# Side-chain choices for a minibinder against the UNC5B ZU5 domain

The target is the ZU5 domain of the mouse netrin receptor UNC5B. The site spans several strands and their neighbouring loops, mixing nonpolar side chains with charged groups and exposed backbone. The binder is a helical miniprotein of 64 residues.

Target sequence: SSVSGTFGCLGGRLSLPGTGVSLLVPNGAIPQGKFYDLYLHINKAESTLPLSEGSQTVLSPSVTCGPTGLLLCRPVVLTVPHCAEVIAGDWIFQLKTQAHQGHWEEVVTLDEETLNTPCYCQLEAKSCHILLDQLGTYVFMGES

Starting binder: GLEEELEELFDWFKEVAREIVGEKDMDTLEEVFEEFAKEIRKKGEPVSMSTFRELRKRFFRRLR

Predicted starting complex, target first:
């Protein structure tokens, strides 16, 4: 699953039909006079997921919005599906991103965001909306 | 100027809020923004990425 398009300062939306994955690029996120070729895809290979440590569970597909590392002038919204509602118990939810060398790094623990946190996640029943300012690869995780 | 920056901030805020919560909470969005804008005017500092991050944090915390 993959989609791409060219966007300017008016922004727009990329959607992967039938998947629940989309990228909203708000007006002004791309500077006037610039045009970027953006892409969005779901990473299918199991080797593209973080290695599970004992208490951690992958709750969403791994999704790449690119170009990887692109910084935008305003946060954009990446929407991904998740299965967090099926987990019983006292869980901590985390967003992770993939560094350029392939290692996974924690970006934010939900409800622990600070002013320096580059992302914010709003968790809904079946979707996670991720407000992010840098394009890249993201996955939603749970930890008990 | 600052008022133009605040207008752009509000337009962004409306656009992303609609994506996340739809049309349901627009009165709350306006209240949060107006409170925030008063603070920004008092400070007089230019709008930056941290301004966007703070506004999203305040709005979505109020919804939780």
């Amino acid at each position: 699953s993959s989609v791409s398009g060219t966007f300017g300062c008016l922004g727009g939306r990329l959607s992967l039909p039938g998947t629940g994955v989309s990228l909203l690029v708000p007006n002004g996120a791309i500077p006037q006079g610039k045009f970027y070729d953006l892409y969005l895809h779901i990473n299918k290979a199991e080797s593209t997921l973080p290695l599970s440590e004992g208490s951690q569970t992958v709750l969403s597909p791994s999704v790449t919005c690119g170009p990887t590392g692109l910084l935008l002038c305003r946060p954009v919204v990446l929407t991904v599906p998740h299965c967090a509602e099926v987990i019983a118990g006292d869980w901590i939810f985390q967003l992770k991103t993939q560094a350029h060398q392939g290692h996974w790094e924690e970006v934010v623990t939900l409800d622990e965001e600070t002013l320096n946190t580059p992302c914010y996640c709003q968790l809904e029943a079946k979707s996670c909306h991720i407000l992010l300012d840098q394009l890249g690869t993201y996955v939603f995780m749970g930890e008990s | 100027g600052l008022e133009e920056e605040l207008e752009e901030l509000f337009d962004w805020f409306k656009e992303v809020a609609r994506e996340i919560v739809g049309e349901k909470d627009m009165d709350t969005l306006e209240e949060v923004f107006e409170e925030f804008a008063k603070e920004i005017r008092k400070k007089g500092e230019p709008v930056s990425m941290s301004t966007f991050r703070e506004l999203r944090k305040r709005f979505f915390r109020r919804l939780r």

All structures and verdicts here come from computed predictions of the interface, and none from measurement.

Initially, the binder's first helix sets Trp12, Val16 and Ile20 against a target surface that includes Pro75, Val77 and Leu131, while its Glu8 and Glu19 pair with target Arg74 and Arg13. The third helix contributes a face running from Met49 to Phe60. Each step modifies the best design so far and is compared with it.

## 1. Lys57 to Arg

Binder Lys57, on the third helix, only grazes target Glu113 and Thr114. With arginine there, the predicted association seems to hold. Arg57 brushes target Leu115 instead, so one peripheral positive charge is probably as useful as another. Lysine stays.

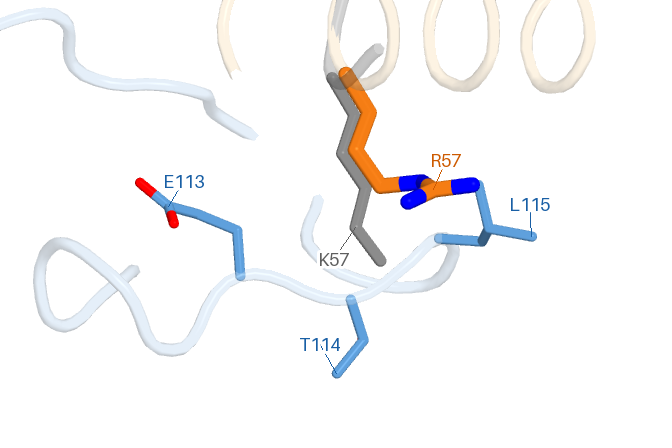
Lys57 to Arg near target Glu113, Thr114 and Leu115, with the old side chain gray, the new one orange and target residues blue. These views use one predicted model apiece and draw its polar contacts as dashes; the text goes by what most predictions agree on, which may be fewer bonds.

## 2. Lys24 to Glu, Lys42 to Glu and Glu54 to Arg

Of these binder residues, only Glu54 has a steady partner, target Leu115. In the computational screen, the three charge reversals probably weaken binding. Arg54 still meets Leu115, while binder Met49 and Phe60 lose target Arg74 and Gln122, respectively. No single substitution can be blamed, and none is kept.

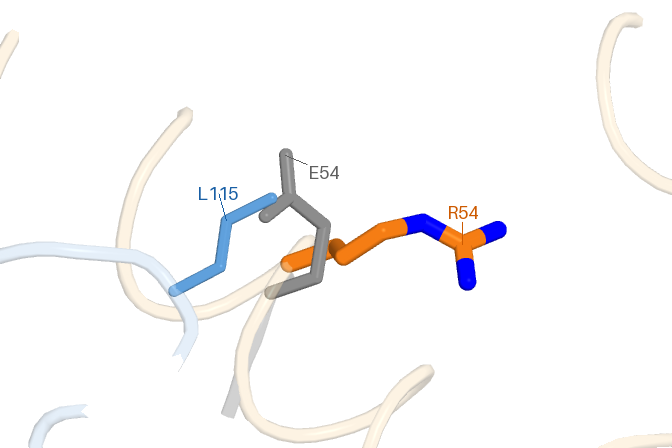
Glu54 to Arg beside target Leu115.

## 3. Phe10 to Tyr, Ile20 to Leu and Phe52 to Tyr

Binder Phe10 has no lasting target contact, Ile20 lies against target Gln122, His129 and Leu131, and Phe52 rests on target Arg74 and Pro75. With all three substitutions present, modelled binding appears unaffected.

Tyr52 adds a hydrogen bond to Arg74, and Leu20 trades Leu131 for target Val77. The effects could be individually small or could cancel. The starting design remains in place.

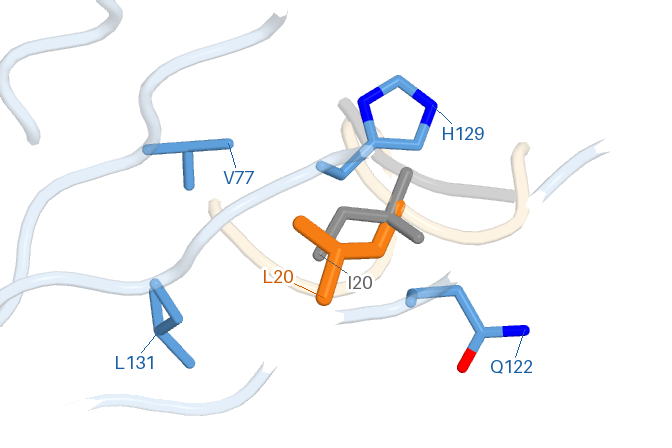
Ile20 to Leu among target Val77, Gln122, His129 and Leu131.

## 4. Glu34 to Lys, Ser50 to Leu and Phe52 to Tyr

Binder Glu34, on the second helix, and Ser50, on the third, do not consistently reach the target. Phe52 sits against target Arg74 and Pro75. Compared with the best design so far, the computed outcome is positive for binding.

Tyr52 keeps the ring's contacts and hydrogen-bonds to Arg74, while Leu50 skims target Leu115. The new hydroxyl is a tempting explanation, but it was also present in the neutral step 3, so the credit belongs to the group. All three substitutions are carried forward.

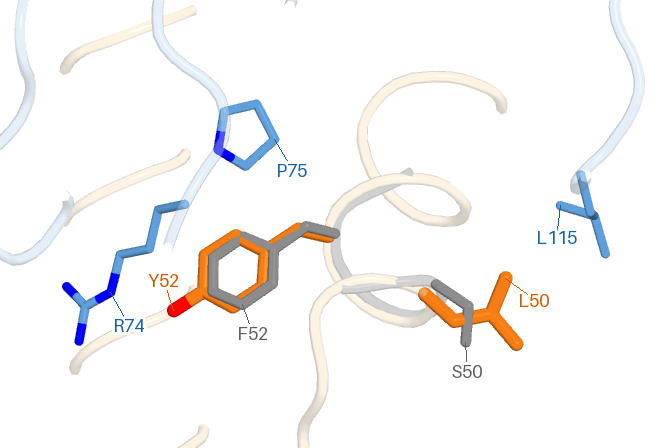
Phe52 to Tyr and Ser50 to Leu with target Arg74, Pro75 and Leu115.

## 5. Ile20 to Leu

Binder Ile20 now nestles among target Val77, Gln122, His129 and Leu131. With leucine, the modelled association seems to deteriorate slightly.

Leu20 has the same partners, but contacts shift elsewhere, and binder Arg64 loses its salt bridge to target Glu113. Moving the side chain's branch point may subtly change how this version of the binder sits. Isoleucine is retained.

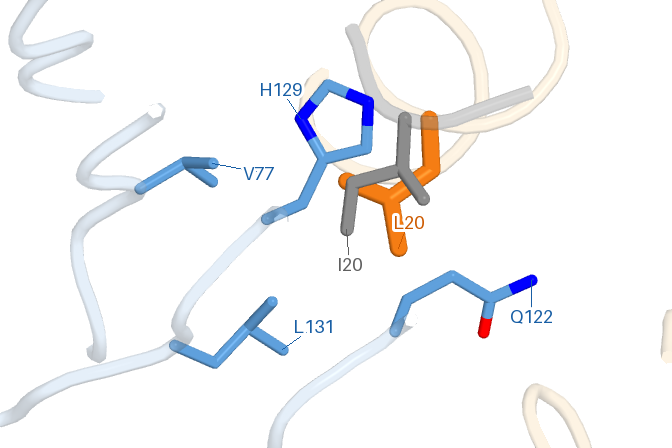
Ile20 to Leu beside target Val77, Gln122, His129 and Leu131.

## 6. Lys57 to Phe

Binder Lys57 makes only glancing contact with target Glu113, Thr114 and Leu115. The screen predicts that phenylalanine leaves binding unchanged. The ring settles against Thr114, but this loop apparently offers little reward for added nonpolar surface. The substitution is dropped.

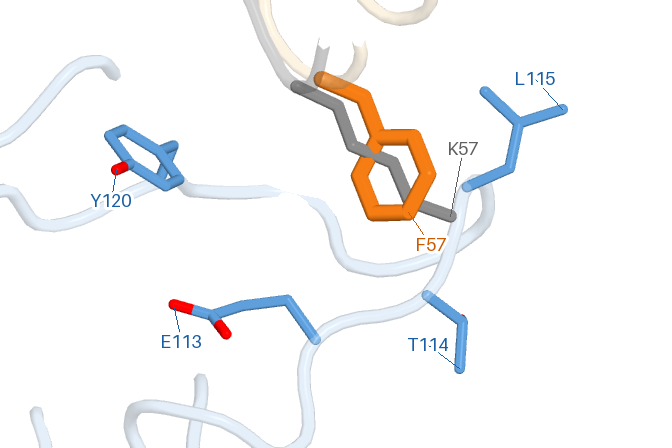
Lys57 to Phe near target Glu113, Thr114, Leu115 and Tyr120.

## 7. Arg56 to Met

Binder Arg56 lies across target Tyr120 and Leu131 and hydrogen-bonds to the backbone of target Thr117. In the presence of methionine, predicted binding appears enhanced.

Met56 keeps Tyr120 and Leu131 as partners, and binder Arg53 now bonds to the target backbone at Thr117 and Pro118. Methionine plausibly covers this nonpolar patch without the cost of drawing a charge out of water, while Arg53 takes over the polar role. This becomes the best design so far.

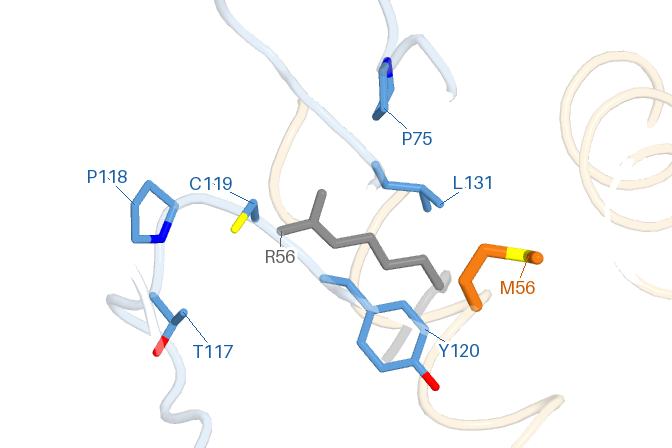
Arg56 to Met with target Thr117, Pro118, Tyr120 and Leu131.

## 8. Val16 to Ile

Binder Val16, on the first helix, touches target Pro26 and Val77. Against the best design so far, isoleucine is computed to be negative for binding.

Ile16 additionally reaches target Leu131, yet binder Arg53 loses its bonds to the target backbone. The extra carbon may disturb an already snug fit, a reminder that a new contact need not be a net gain. Valine stays.

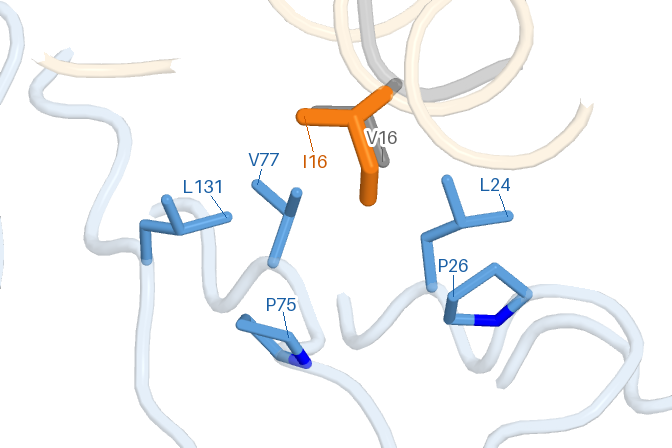
Val16 to Ile among target Leu24, Pro26, Pro75, Val77 and Leu131.

## 9. Glu54 to Met

Binder Glu54 is just within reach of target Leu115. With methionine, the predicted association seems to hold. Met54 engages Leu115 no more closely, suggesting that the position is too peripheral to profit from a nonpolar side chain. Glutamate remains.

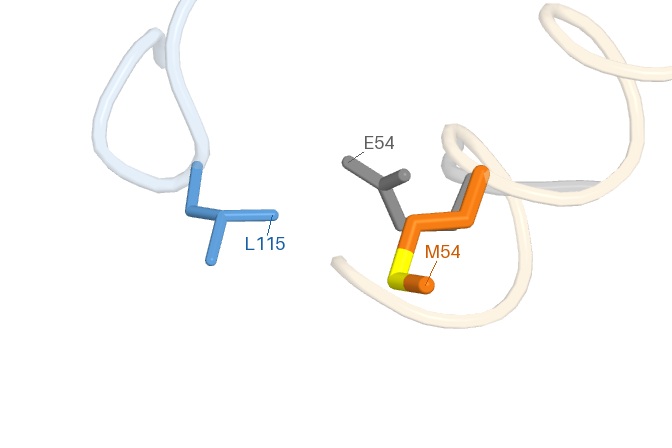
Glu54 to Met beside target Leu115.

## 10. Met49 to Asn

Binder Met49 fits against target Cys73, Arg74, Pro75 and Asp133. In the screen, asparagine is predicted to weaken binding.

Asn49 stays by Pro75 and forms a hydrogen bond with Asp133, but it no longer reaches Cys73 or Arg74. That bond probably cannot repay the loss of methionine's long, flexible nonpolar surface. Met49 is kept.

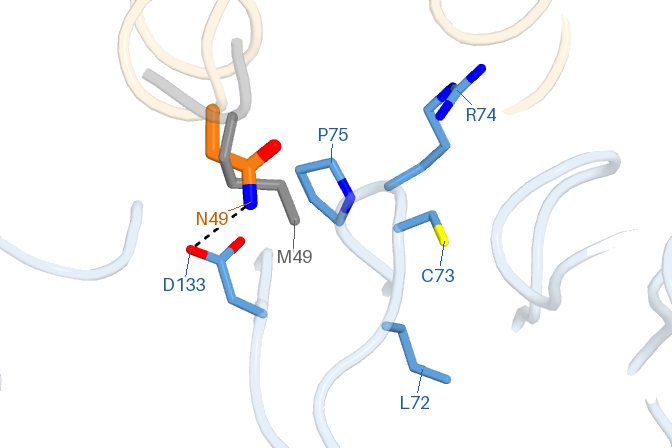
Met49 to Asn with target Cys73, Arg74, Pro75 and Asp133.

## 11. Glu8 to Asp

Binder Glu8 leans on target Arg74 and forms a salt bridge with it. With aspartate present, modelled binding appears unaffected. The shorter acid preserves both interactions, so the pairing seems to tolerate either length. The design continues with glutamate.

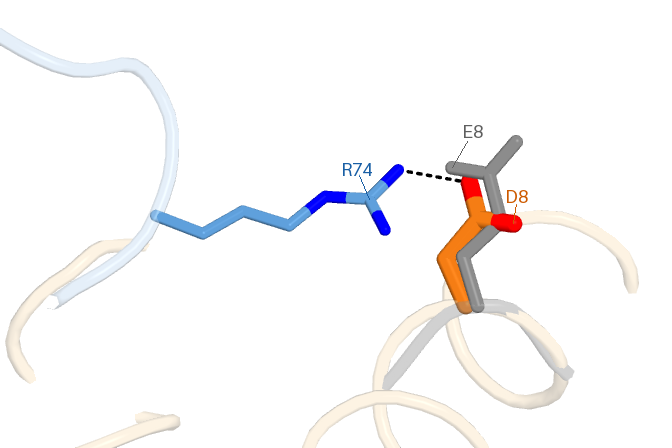
Glu8 to Asp beside target Arg74.

## 12. Phe60 to His

Binder Phe60, late in the third helix, rests against target Gln122. Relative to the best design so far, the computed outcome is flat for binding. His60 instead contacts target Tyr120 and hydrogen-bonds to it, which looks like an even exchange. Phenylalanine stays.

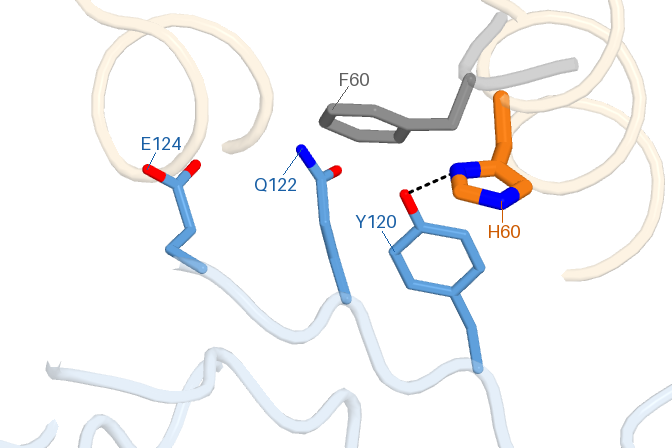
Phe60 to His near target Tyr120, Gln122 and Glu124.

## 13. Ile20 to Leu alongside Met56

In the current design, binder Ile20 steadily contacts only target His129. With leucine, the predicted association seems to hold.

Leu20 keeps that contact. The same substitution carried a slight penalty in step 5, when this position was more extensively engaged, so its shape may matter less now. It is not adopted.

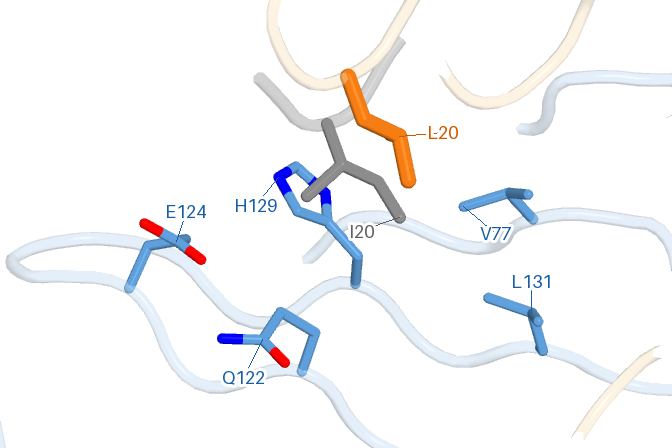
Ile20 to Leu with target Val77, Gln122, Glu124, His129 and Leu131.

## 14. Trp12 to Phe, Ile20 to Thr and Met49 to Val

Binder Trp12 spans target Pro26, Arg74, Pro75 and Leu131 and donates a hydrogen bond to the Pro75 backbone. Ile20 touches target His129, and Met49 covers target Cys73 to Pro75 and Asp133. Together, the substitutions are predicted to weaken binding.

Phe12, smaller and lacking the indole NH, loses Leu131 and the backbone bond. Thr20 and Val49 keep their predecessors' partners. Losing tryptophan is a plausible cause, but all three side chains shrink and their effects cannot be separated. The set is discarded.

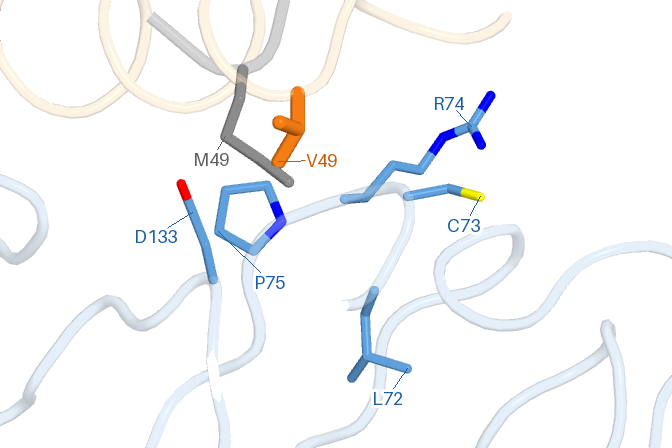
Met49 to Val with target Cys73, Arg74, Pro75 and Asp133.

## 15. Glu8 to Asp, Ile20 to Arg and Lys57 to Met

Binder Glu8, Ile20 and Lys57 meet target Arg74, His129 and Tyr120, respectively. In the presence of these substitutions, predicted binding appears greatly diminished.

Asp8 keeps its salt bridge, Arg20 hydrogen-bonds to target Gln122 and His129, and Met57 extends to target Thr114 and Leu115. Meanwhile, binder Trp12 loses target Leu131, and binder Arg53 loses its bonds to the target backbone.

Since Asp8 was neutral alone and position 57 has been tolerant, suspicion falls on the bulky, charged Arg20, although this step does not isolate it. None of the three is kept.

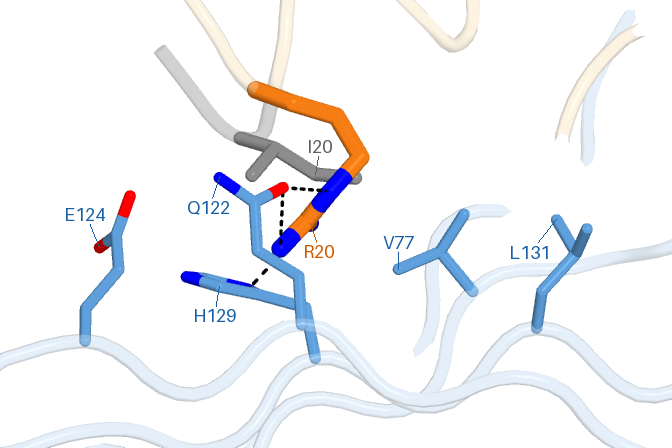
Ile20 to Arg among target Val77, Gln122, Glu124, His129 and Leu131.

## 16. Lys42 to Glu

Binder Lys42, on the second helix, has no regular partner on the target. Compared with the best design so far, the computed result is flat for binding. Glu42 has no partner either, which probably explains why reversing the charge matters so little. Lysine remains.

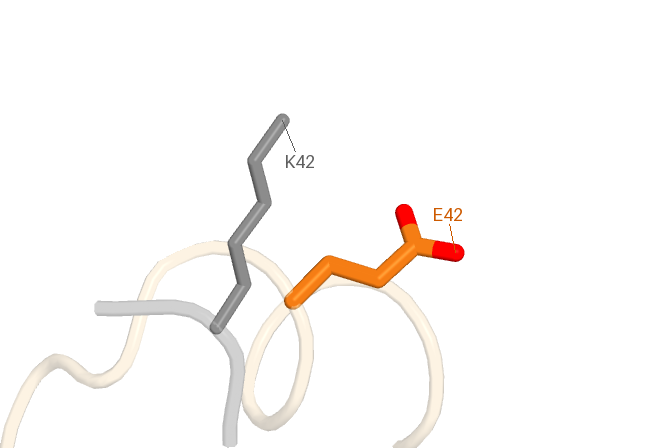
Lys42 to Glu, with no target residue near enough to show.

## 17. Tyr52 to Trp

Binder Tyr52 lies against target Arg74 and Pro75 and hydrogen-bonds to the arginine. With tryptophan, the modelled association seems to deteriorate.

Trp52 keeps Pro75 and reaches target Cys119, Tyr120 and Leu131, but abandons Arg74. Next door, binder Arg53 loses its hold on target Pro118. The larger ring may need a different orientation that crowds its neighbour. Tyrosine is retained.

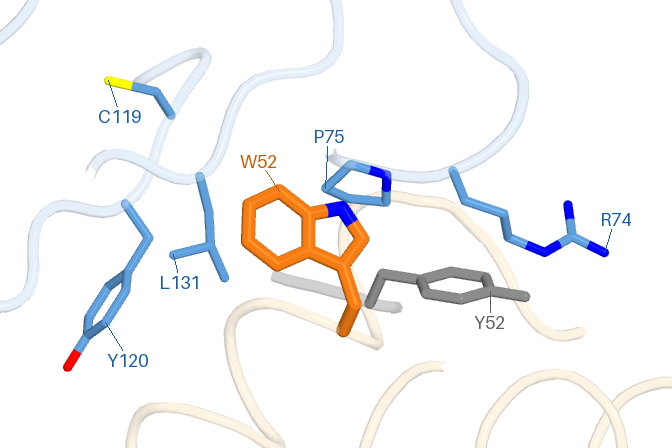
Tyr52 to Trp with target Arg74, Pro75, Cys119, Tyr120 and Leu131.

## 18. Arg53 to Tyr

Binder Arg53 forms a salt bridge with target Asp133, touches target Pro118 and Cys119, and bonds to the target backbone at Thr117 and Pro118. In the screen, tyrosine is predicted to strengthen binding.

Tyr53 lodges among target Pro75, Pro118, Cys119, Tyr120 and Leu131, with hydrogen bonds to the backbone of Pro118 and Asp133. Filling this largely nonpolar space while still satisfying backbone groups probably outweighs the lost salt bridge. Tyr53 is carried forward.

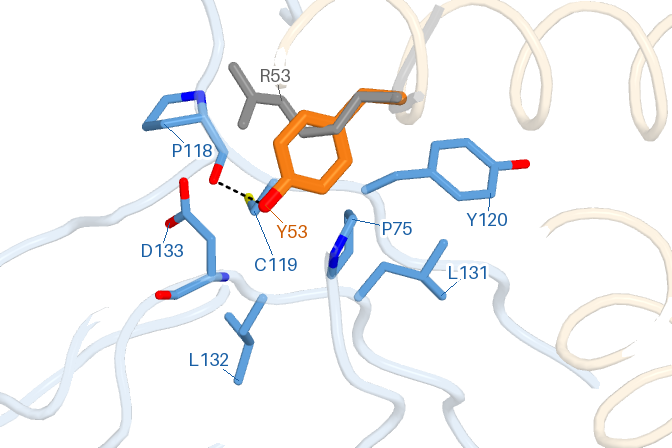
Arg53 to Tyr among target Pro75, Pro118, Cys119, Tyr120, Leu131 and Asp133.

## 19. Leu50 to Ser

Binder Leu50 now rests on target Asn116. With serine restored, computed binding appears unaffected. Ser50 makes no persistent target contact, implying that the leucine contributes little in this setting. The design keeps Leu50.

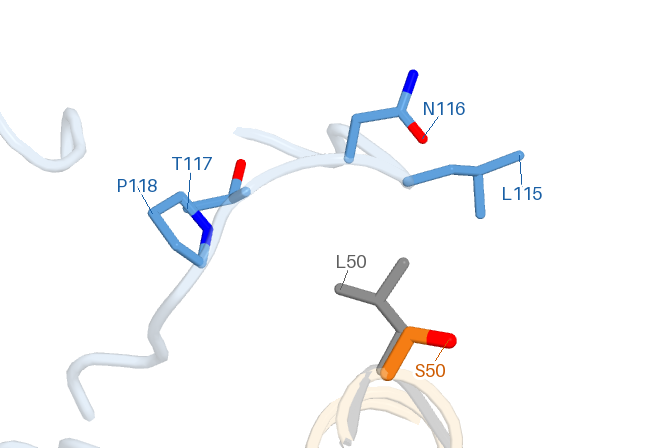
Leu50 to Ser near target Leu115, Asn116, Thr117 and Pro118.

## What this target wants from a binder

The best design overall comes from step 18. It carries Glu34 to Lys, Ser50 to Leu, Phe52 to Tyr, Arg53 to Tyr and Arg56 to Met. Its interface is modelled with confidence, and its predicted binding is far better than that of the starting binder.

Final binder: GLEEELEELFDWFKEVAREIVGEKDMDTLEEVFKEFAKEIRKKGEPVSMLTYYELMKRFFRRLR

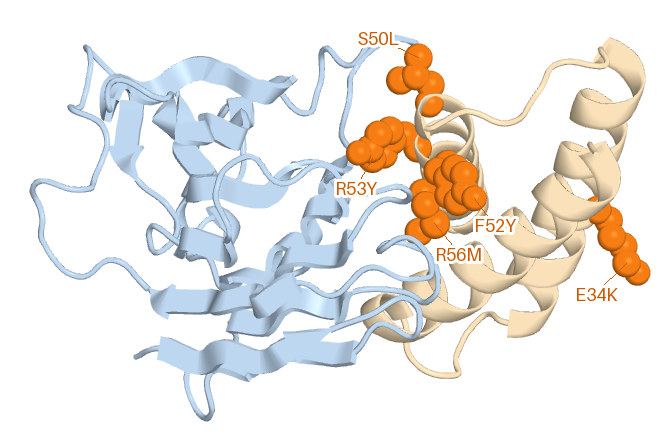
The whole final complex, with the target pale blue, the binder pale orange and side chains that differ from the start as orange spheres.

The predictions most clearly favor uncharged side chains over target Tyr120 and Leu131. Tyrosine at binder position 53 and methionine at 56 each outperform arginine as a single substitution. Nearby, they favor a long nonpolar methionine at 49 and a tyrosine-sized ring at 52, both against target Arg74 and Pro75. The hydrogen bond from Tyr52 is absent in the final model, so its ring contacts look like the more consistent feature.

On the binder's first helix, the favored arrangement has Trp12 bonded to the backbone of target Pro75, a compact valine at 16, and isoleucine or, with a possible small cost, leucine at 20. Either acid at binder position 8 can pair with target Arg74. Binder Glu15 bonds to the backbone of target Asn27, and binder Glu19 pairs with target Arg13, though neither was varied. Single substitutions at binder positions 42, 50, 54, 57 and 60 make little predicted difference.

The models argue against enlarging binder Val16 to Ile or Tyr52 to Trp, and against shortening Met49 to Asn. They also disfavor shrinking positions 12, 20 and 49 together, and they cast suspicion on arginine at 20. Several of these variants gain contacts locally while losing others elsewhere, so judge each substitution by its effect across the whole interface.